Biochemist: The target is a ferredoxin from Spirochaeta thermophila, possibly a single domain of it, and the binder is a 63-residue minibinder.

Target: MLLTCELDHVHLQQEVDPLMDLHSFLKSELRVTAVKGSCGSGYCGRCGVLIDDVFSLACMVPLFSVQQRRILTIVGFSSTPDYVDLEKGFHAEKVFPCGHCAPSRILLGHSLLVYAEHHQMDPRGIREHVAQFPCTCITPEEYTRGLVKALRFRQRRYGHY

Starting binder: MRREFTPEEIELMKAFLERNERKIRRFYRKNPDTFEALIEMKIDMFGNEAAAEVIQDFLERLR

Predicted structure:
């Protein structure tokens, strides 16, 4: 199939196997080093990407499903104002995921904020969703505090109080 | 952002699930709540009900 998408702010058009997983494509075909993880089964959580603001594990995503979508690795996301909101929120609440977890925790955090806005969630609802994504380096309570603070920075940027 | 899969894409989804059955089964067994949360978030944000049904039927077969 002819895949047409955006990867880290760059338009991509390439003939691909539609059933190839996104992680293998990024690593083997495109030589993108920003996406980590070697488990191949999605368990490690280090192959995280955003697909139209939705956090996904690249090893579980078939290429046909990203047709005409925007894909962001941590590299592409780090240049956005949304990244800065998360960085500020995590810093203010002293939320420091380890280096192995940090990219996926940041990307997941963005997706959770977008999801929370879509559903008009309060902090309790954010906490309930955070619990579905366990991490060994930060607690759900720490992560939720960081996300709630990041949401405040995000809302200030859009002129909301 | 919301886009329904075509009939061809639904068949590709079925083929992907079959090709990767062992990998998906292993992840689901170890992290069922995380797996379901990822699917729920994607379906809710992308609105693809036919894909959701295919995935749910597949998961029922994995039990």
């Amino acid at each position: 199939m002819l895949l047409t998408c955006e990867l880290d702010h760059v338009h991509l058009q390439q003939e691909v196997d539609p059933l190839m997983d996104l992680h293998s494509f990024l690593k083997s075909e495109l030589r993108v080093t920003a996406v980590k993880g070697s488990c191949g089964s999605g368990y490690c959580g280090r192959c995280g990407v955003l697909i139209d603001d939705v956090f996904s594990l690249a090893c579980m995503v078939p290429l046909f499903s990203v047709q005409q979508r925007r894909i962001l690795t941590i590299v592409g996301f780090s240049s956005t104002p949304d990244y800065v909101d998360l960085e500020k929120g995590f810093h203010a609440e002293k939320v420091f995921p380890c280096g192995h977890c940090a990219p996926s925790r940041i990307l997941l955090g963005h997706s959770l904020l977008v999801y929370a806005e879509h559903h008009q969630m309060d902090p309790r609802g954010i906490r309930e969703h955070v619990a579905q994504f366990p991490c060994t380096c930060i607690t759900p309570e720490e992560y939720t505090r960081g996300l709630v603070k990041a949401l405040r920075f995000r809302q200030r940027r859009y002129g909301h109080y | 952002m919301r886009r329904e899969f075509t009939p061809e894409e639904i068949e590709l989804m079925k083929a992907f699930l079959e090709r990767n059955e062992r990998k998906i089964r292993r992840f689901y067994r170890k992290n069922p709540d995380t797996f379901e949360a990822l699917i729920e978030m994607k379906i809710d944000m992308f609105g693809n009900e036919a894909a959701a049904e295919v995935i749910q039927d597949f998961l029922e077969r994995l039990r």

What is the site like?

Structural biologist: It spans helices, strands and loops, mixing nonpolar side chains with polar and charged ones. Binder helix 1 lies along the target's L19, M60 and F64, and helix 2 along its V54, Y115 and F133. Every structure and binding outcome here comes from computation, not experiment.

Biochemist: We compare each mutant with the best design so far, the reference. How does F35M/F46L fare against the start?

Structural biologist: Predicted binding is stronger, and this becomes the reference. In helix 2, the smaller L46 stays against the target's V54 and R69 but gives up I51 and D52. Position 35 has no lasting target contact with either side chain. The contacts don't explain the gain, and neither mutation can be credited alone.

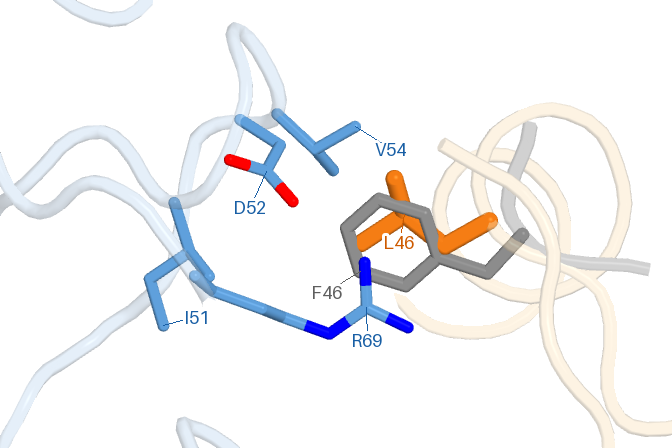
F46L beside the target's I51, D52, V54 and R69, with the old side chain gray, the new one orange and target residues blue. Each close-up shows one of several predicted models, with close polar atoms joined by dashes; the text counts only contacts that most of the models share.

Biochemist: What about E9L/I24M/F27L in helix 1?

Structural biologist: It comes out far behind in the prediction. F27 rests against the target's G42, Y43, L57 and M60; leucine picks up S41 but loses Y43 and L57. M24 moves onto target M60, while L9 only grazes target F64 and the binder's F5 leaves it. Losing the ring at 27 is one plausible cause.

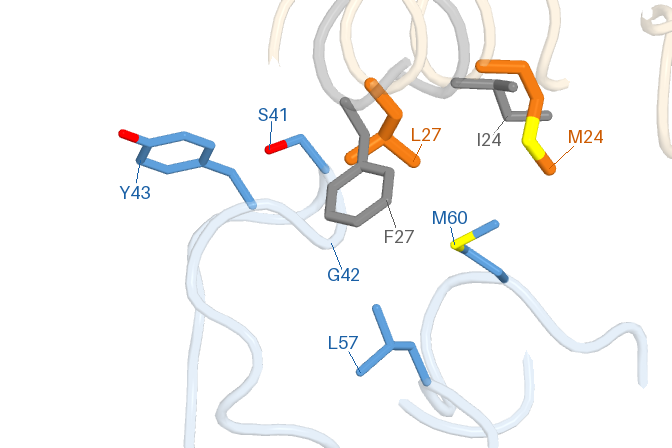
F27L and I24M near the target's G42, Y43, L57 and M60.

Biochemist: And R26E/K30E/I39V?

Structural biologist: Predicted binding is essentially unchanged, so the reference stays. None of these helical positions holds a steady target contact before or after, which may be why the charge reversals are tolerated.

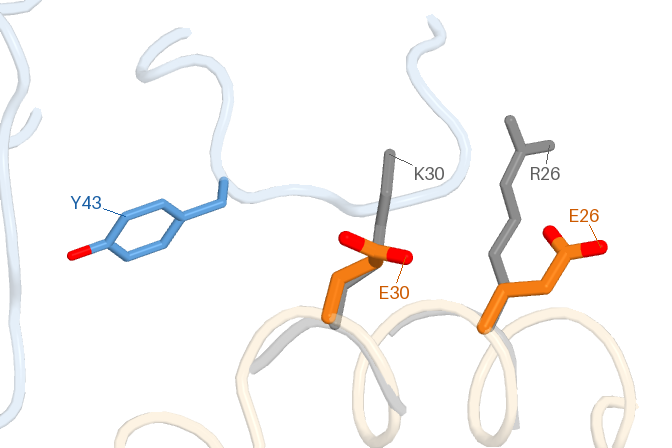
R26E and K30E with the target's Y43.

Biochemist: What does A15S/I24M do?

Structural biologist: It is predicted to destabilize the complex. S15 still touches target L19, though a hydroxyl may suit that greasy neighbor less well. M24 again reaches target M60, while the binder's K23 loses it and R19 loses its salt bridge to target D17.

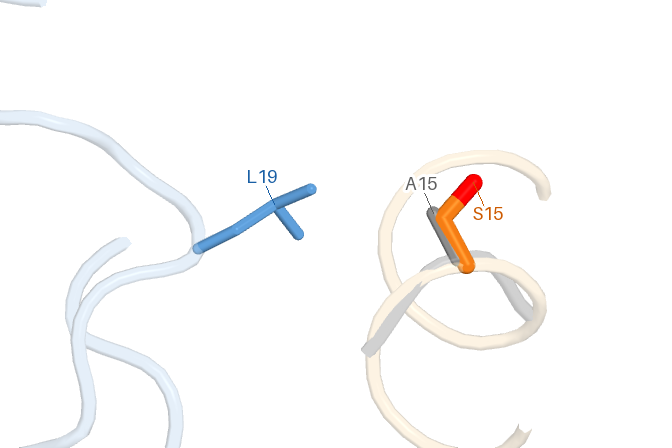
A15S beside the target's L19.

Biochemist: How about M13L/Q56L?

Structural biologist: It comes out level in the prediction and isn't kept. In helix 1, M13 leans on target F64, whereas leucine only brushes it, apparently at little cost. Position 56, in helix 3, stays clear of the target.

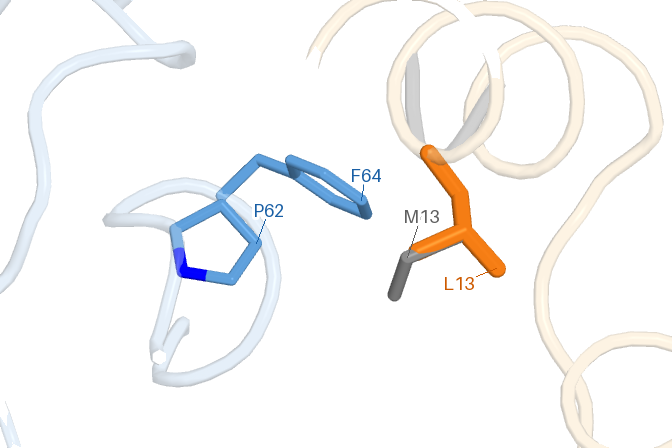
M13L with the target's P62 and F64.

Biochemist: What happens with L38M/K42G/L46F in helix 2?

Structural biologist: Predicted binding is weaker. M38 keeps leucine's partners, the target's F55, L57 and F133, and F46 regains target D52. G42 loses lysine's hydrogen bond to target S56, and the binder's D44 loses one to target Y115. Glycine may also loosen the helix, but its effect isn't isolated.

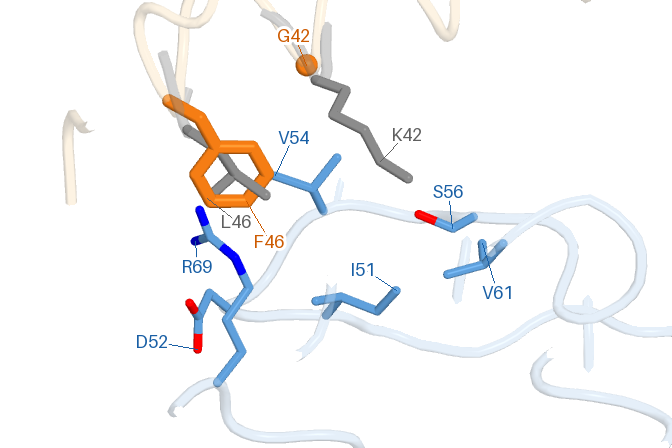
L46F and K42G near the target's D52, V54, S56 and R69.

Biochemist: And F16M/T34M/E40F?

Structural biologist: Predicted binding is much weaker. In helix 1, F16 spreads across the target's L19, D21, M60, V61 and P62; methionine retains only P62. In helix 2, M34 lacks the hydroxyl for threonine's hydrogen bond to the backbone of target Q132, and F40 finds no steady partner. The losses at 16 and 34 could both matter.

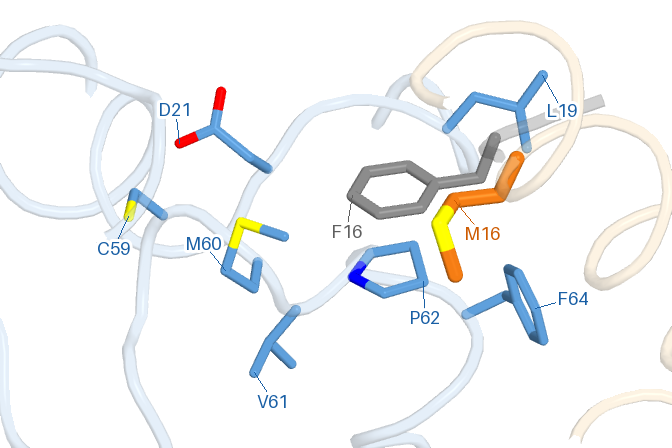
F16M among the target's L19, D21, M60, V61 and P62.

Biochemist: Where does F27Y/T34I/L46K land?

Structural biologist: Far behind the reference in the prediction. Y27 keeps phenylalanine's neighbors, though its hydroxyl could be costly to bury. I34 reaches target P134 but forfeits the Q132 hydrogen bond, and K46 leaves the target's V54 and R69, perhaps repelled by the arginine. Any of the three could contribute.

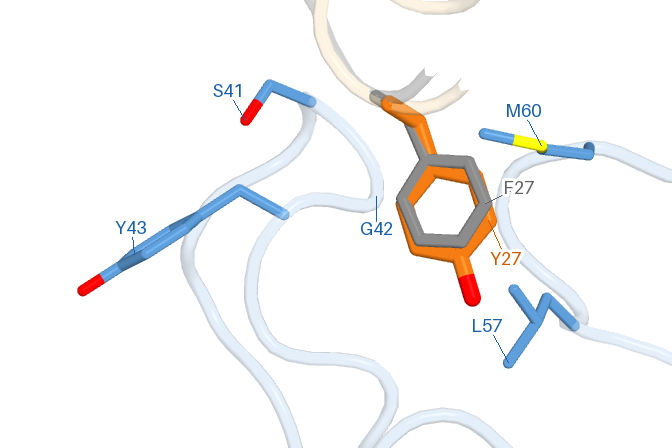
F27Y with the target's G42, Y43, L57 and M60.

Biochemist: What about R3L/L12V/K23H?

Structural biologist: This mutant is predicted to destabilize the complex, and the binder shifts position. H23 touches the target's S41 and Y43 but loses lysine's hydrogen bond to the C59 backbone, while the shorter V12 no longer reaches target P18. L3 removes a positive charge near target R69, but any benefit seems outweighed.

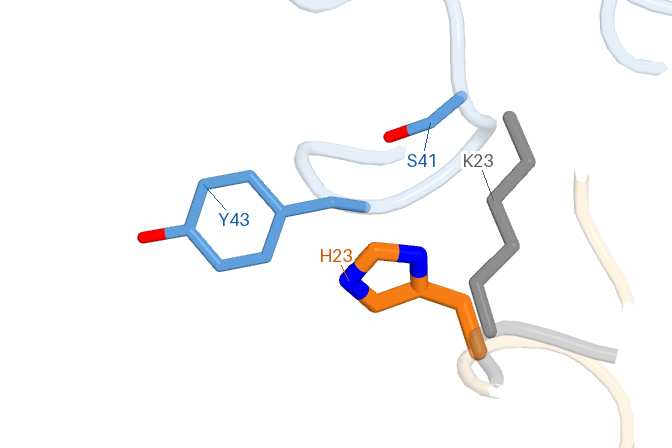
K23H by the target's S41 and Y43, with the old binder laid onto the new pose.

Biochemist: How does E9I/R19K/I24Q compare?

Structural biologist: Its predicted binding is far weaker. K19 keeps the charge but loses arginine's salt bridge to target D17 and its contact with L19. I9 still meets target F64, and Q24 sets a polar amide by target M60. The binder's N-terminal loop also rearranges, taking F5 off the target's F64 and S65, so several causes are possible.

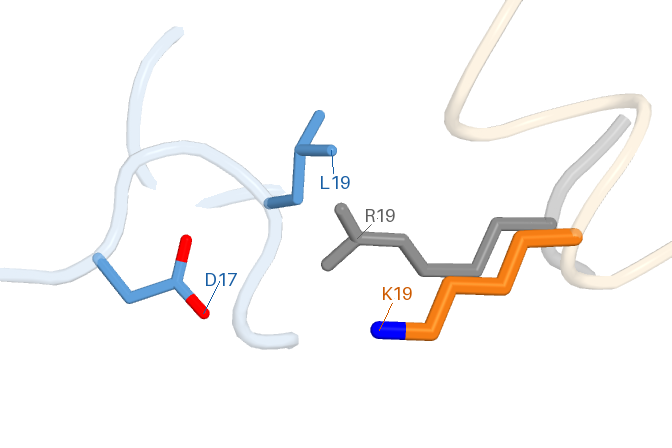
R19K with the target's D17 and L19.

Biochemist: And K23L/D33H/M41F?

Structural biologist: It is predicted to destabilize the complex greatly. L23 keeps lysine's packing, but its side chain cannot hydrogen-bond to target C59. H33, like aspartate, only skims target Q132. F41 adds target L112 to methionine's partners Y115 and F133. The missing bond, or a rigid ring fitting poorly, may be responsible.

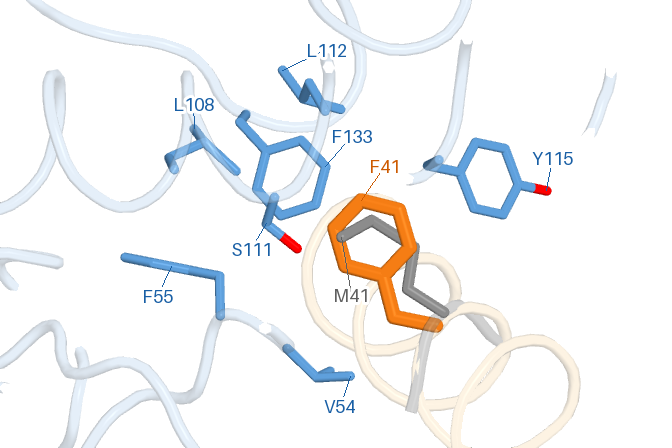
M41F near the target's L112, Y115 and F133.

Biochemist: What does R3D/D44S give?

Structural biologist: Weaker predicted binding. In helix 2, S44 keeps the hydrogen bond to target H119 but loses the one to Y115, which the binder's E40 takes up. D3 makes no salt bridge with target R69, and the binder's M1 and L46 both let go of that arginine. Either mutation could be at fault.

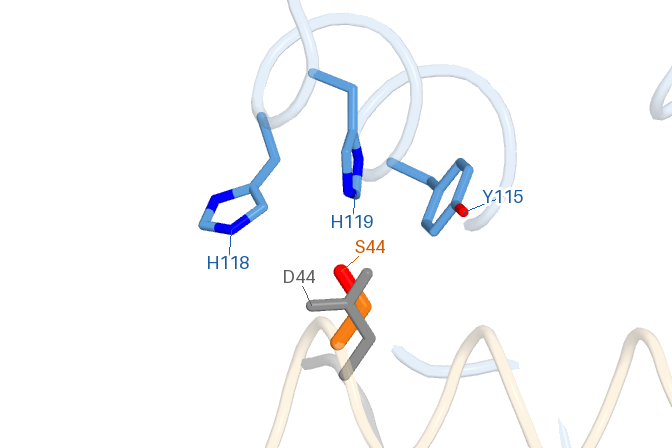
D44S with the target's Y115, H118 and H119.

Biochemist: And R3E/M13E?

Structural biologist: The prediction puts it far behind. E13 still lies against target F64, probably an unfavorable place for a carboxylate, given that leucine was tolerated. E3 finds no lasting partner, and the binder's M1 and K42 lose their hydrogen bonds to the target's R69 and S56.

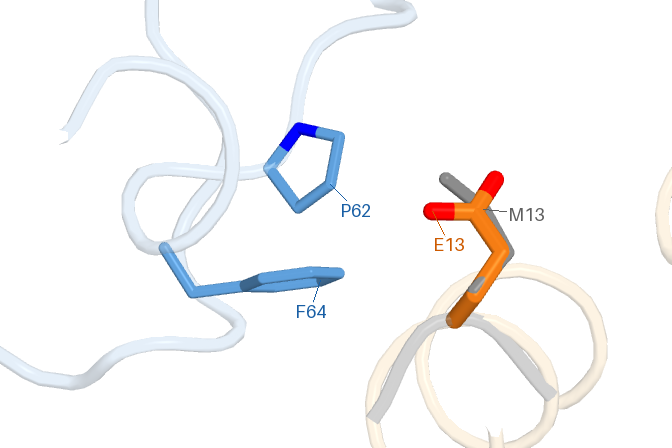
M13E beside the target's P62 and F64.

Biochemist: What happens with L38M/D44E/A51G?

Structural biologist: It is predicted to stabilize the complex and becomes the reference. M38 keeps the target's F55, L57 and F133. The longer E44 rests against target H119 as well as hydrogen-bonding to it, and touches Y115 without the former bond. G51, in helix 3, is off the interface. The binder's M13 and M45 gain the target's P62 and V114, while K23, K42 and L46 lose contacts. Better packing is plausible, but no single mutation earns the credit, and L38M also appeared in a mutant that fell behind.

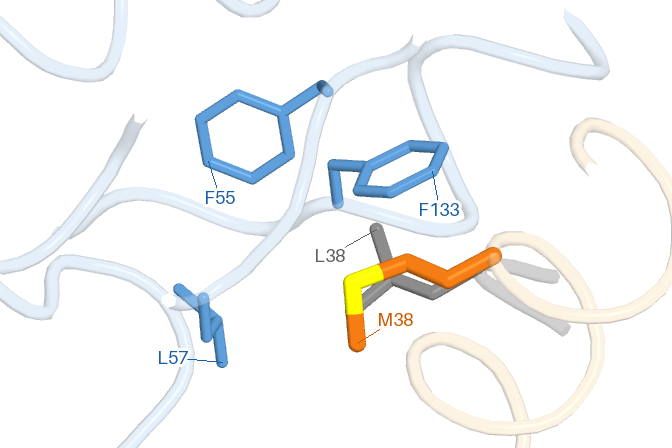
L38M among the target's F55, L57 and F133.

Biochemist: How about R2K/N31Y?

Structural biologist: Predicted binding is about the same, and the reference stands. In the loop after helix 1, Y31 keeps target Y43 and adds P134, to no evident benefit. Position 2 has no steady contact either way.

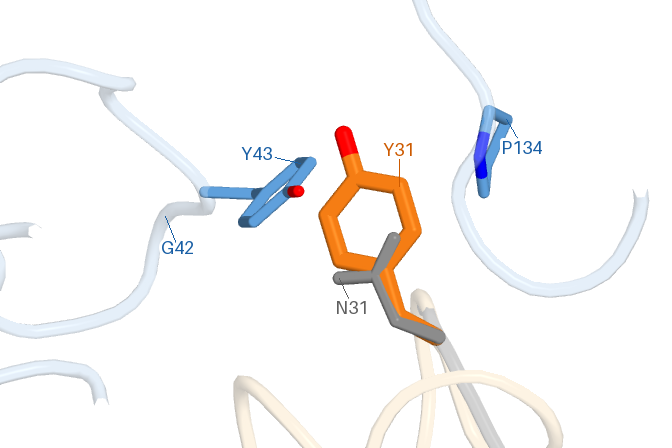
N31Y with the target's G42, Y43 and P134.

Biochemist: And R3D/L12V/F27S?

Structural biologist: Predicted binding is much weaker, and the binder sits differently. S27 hydrogen-bonds to target S41 but abandons the surface the ring covered, and V12 again loses target P18. D3 only brushes target R69. The binder's K23 and T34 lose their hydrogen bonds to the target backbone too, suggesting that F27 may help hold both helices in place.

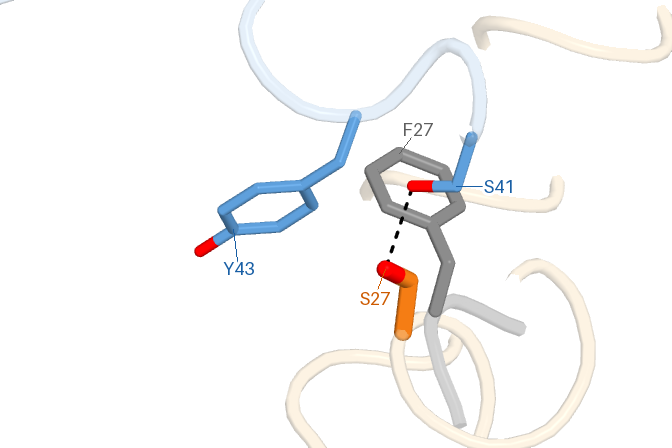
F27S by the target's S41 and Y43, with the old binder laid onto the new pose.

Biochemist: Which design is best overall?

Structural biologist: The one carrying F35M/L38M/D44E/F46L/A51G. It comes out ahead of the start in the prediction, with a confidently modelled interface.

Final binder: MRREFTPEEIELMKAFLERNERKIRRFYRKNPDTMEAMIEMKIEMLGNEAGAEVIQDFLERLR

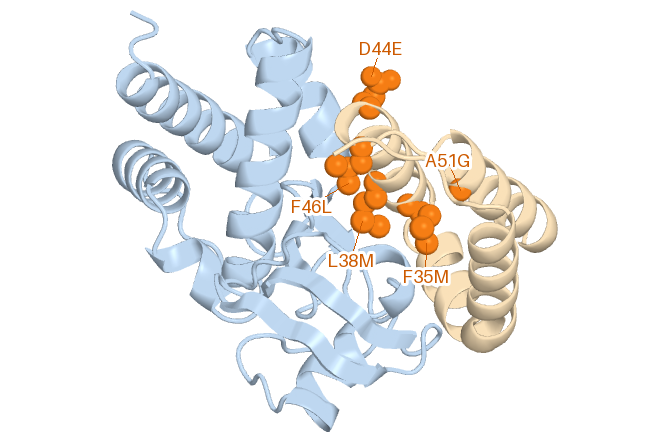
The whole final complex, target pale blue and binder pale orange, with side chains that differ from the start as orange spheres.

Biochemist: So what does this target want from a binder?

Structural biologist: The mutations came in groups, so each preference is an inference. On helix 1, the predictions favor phenylalanine at 16 and 27, both touching target M60, leucine at 12, and a nonpolar residue at 13 by target F64. On helix 2, they favor flexible nonpolar side chains: methionine at 38, 41 and 45 across the target's F55, F133 and Y115, and leucine at 46 against its V54.

They also favor particular polar groups: K23 and T34 bonding to the target backbone at C59 and Q132, an acidic residue at 44 by target H119, and arginine at 19 by target L19.

They disfavor replacing those phenylalanines, dropping those backbone hydrogen bonds, or putting charge at 13 or 46. No mutant replacing R3 comes out ahead, despite the like charge of target R69 nearby. Positions off the interface, such as 26, 39 and 56, appear more forgiving.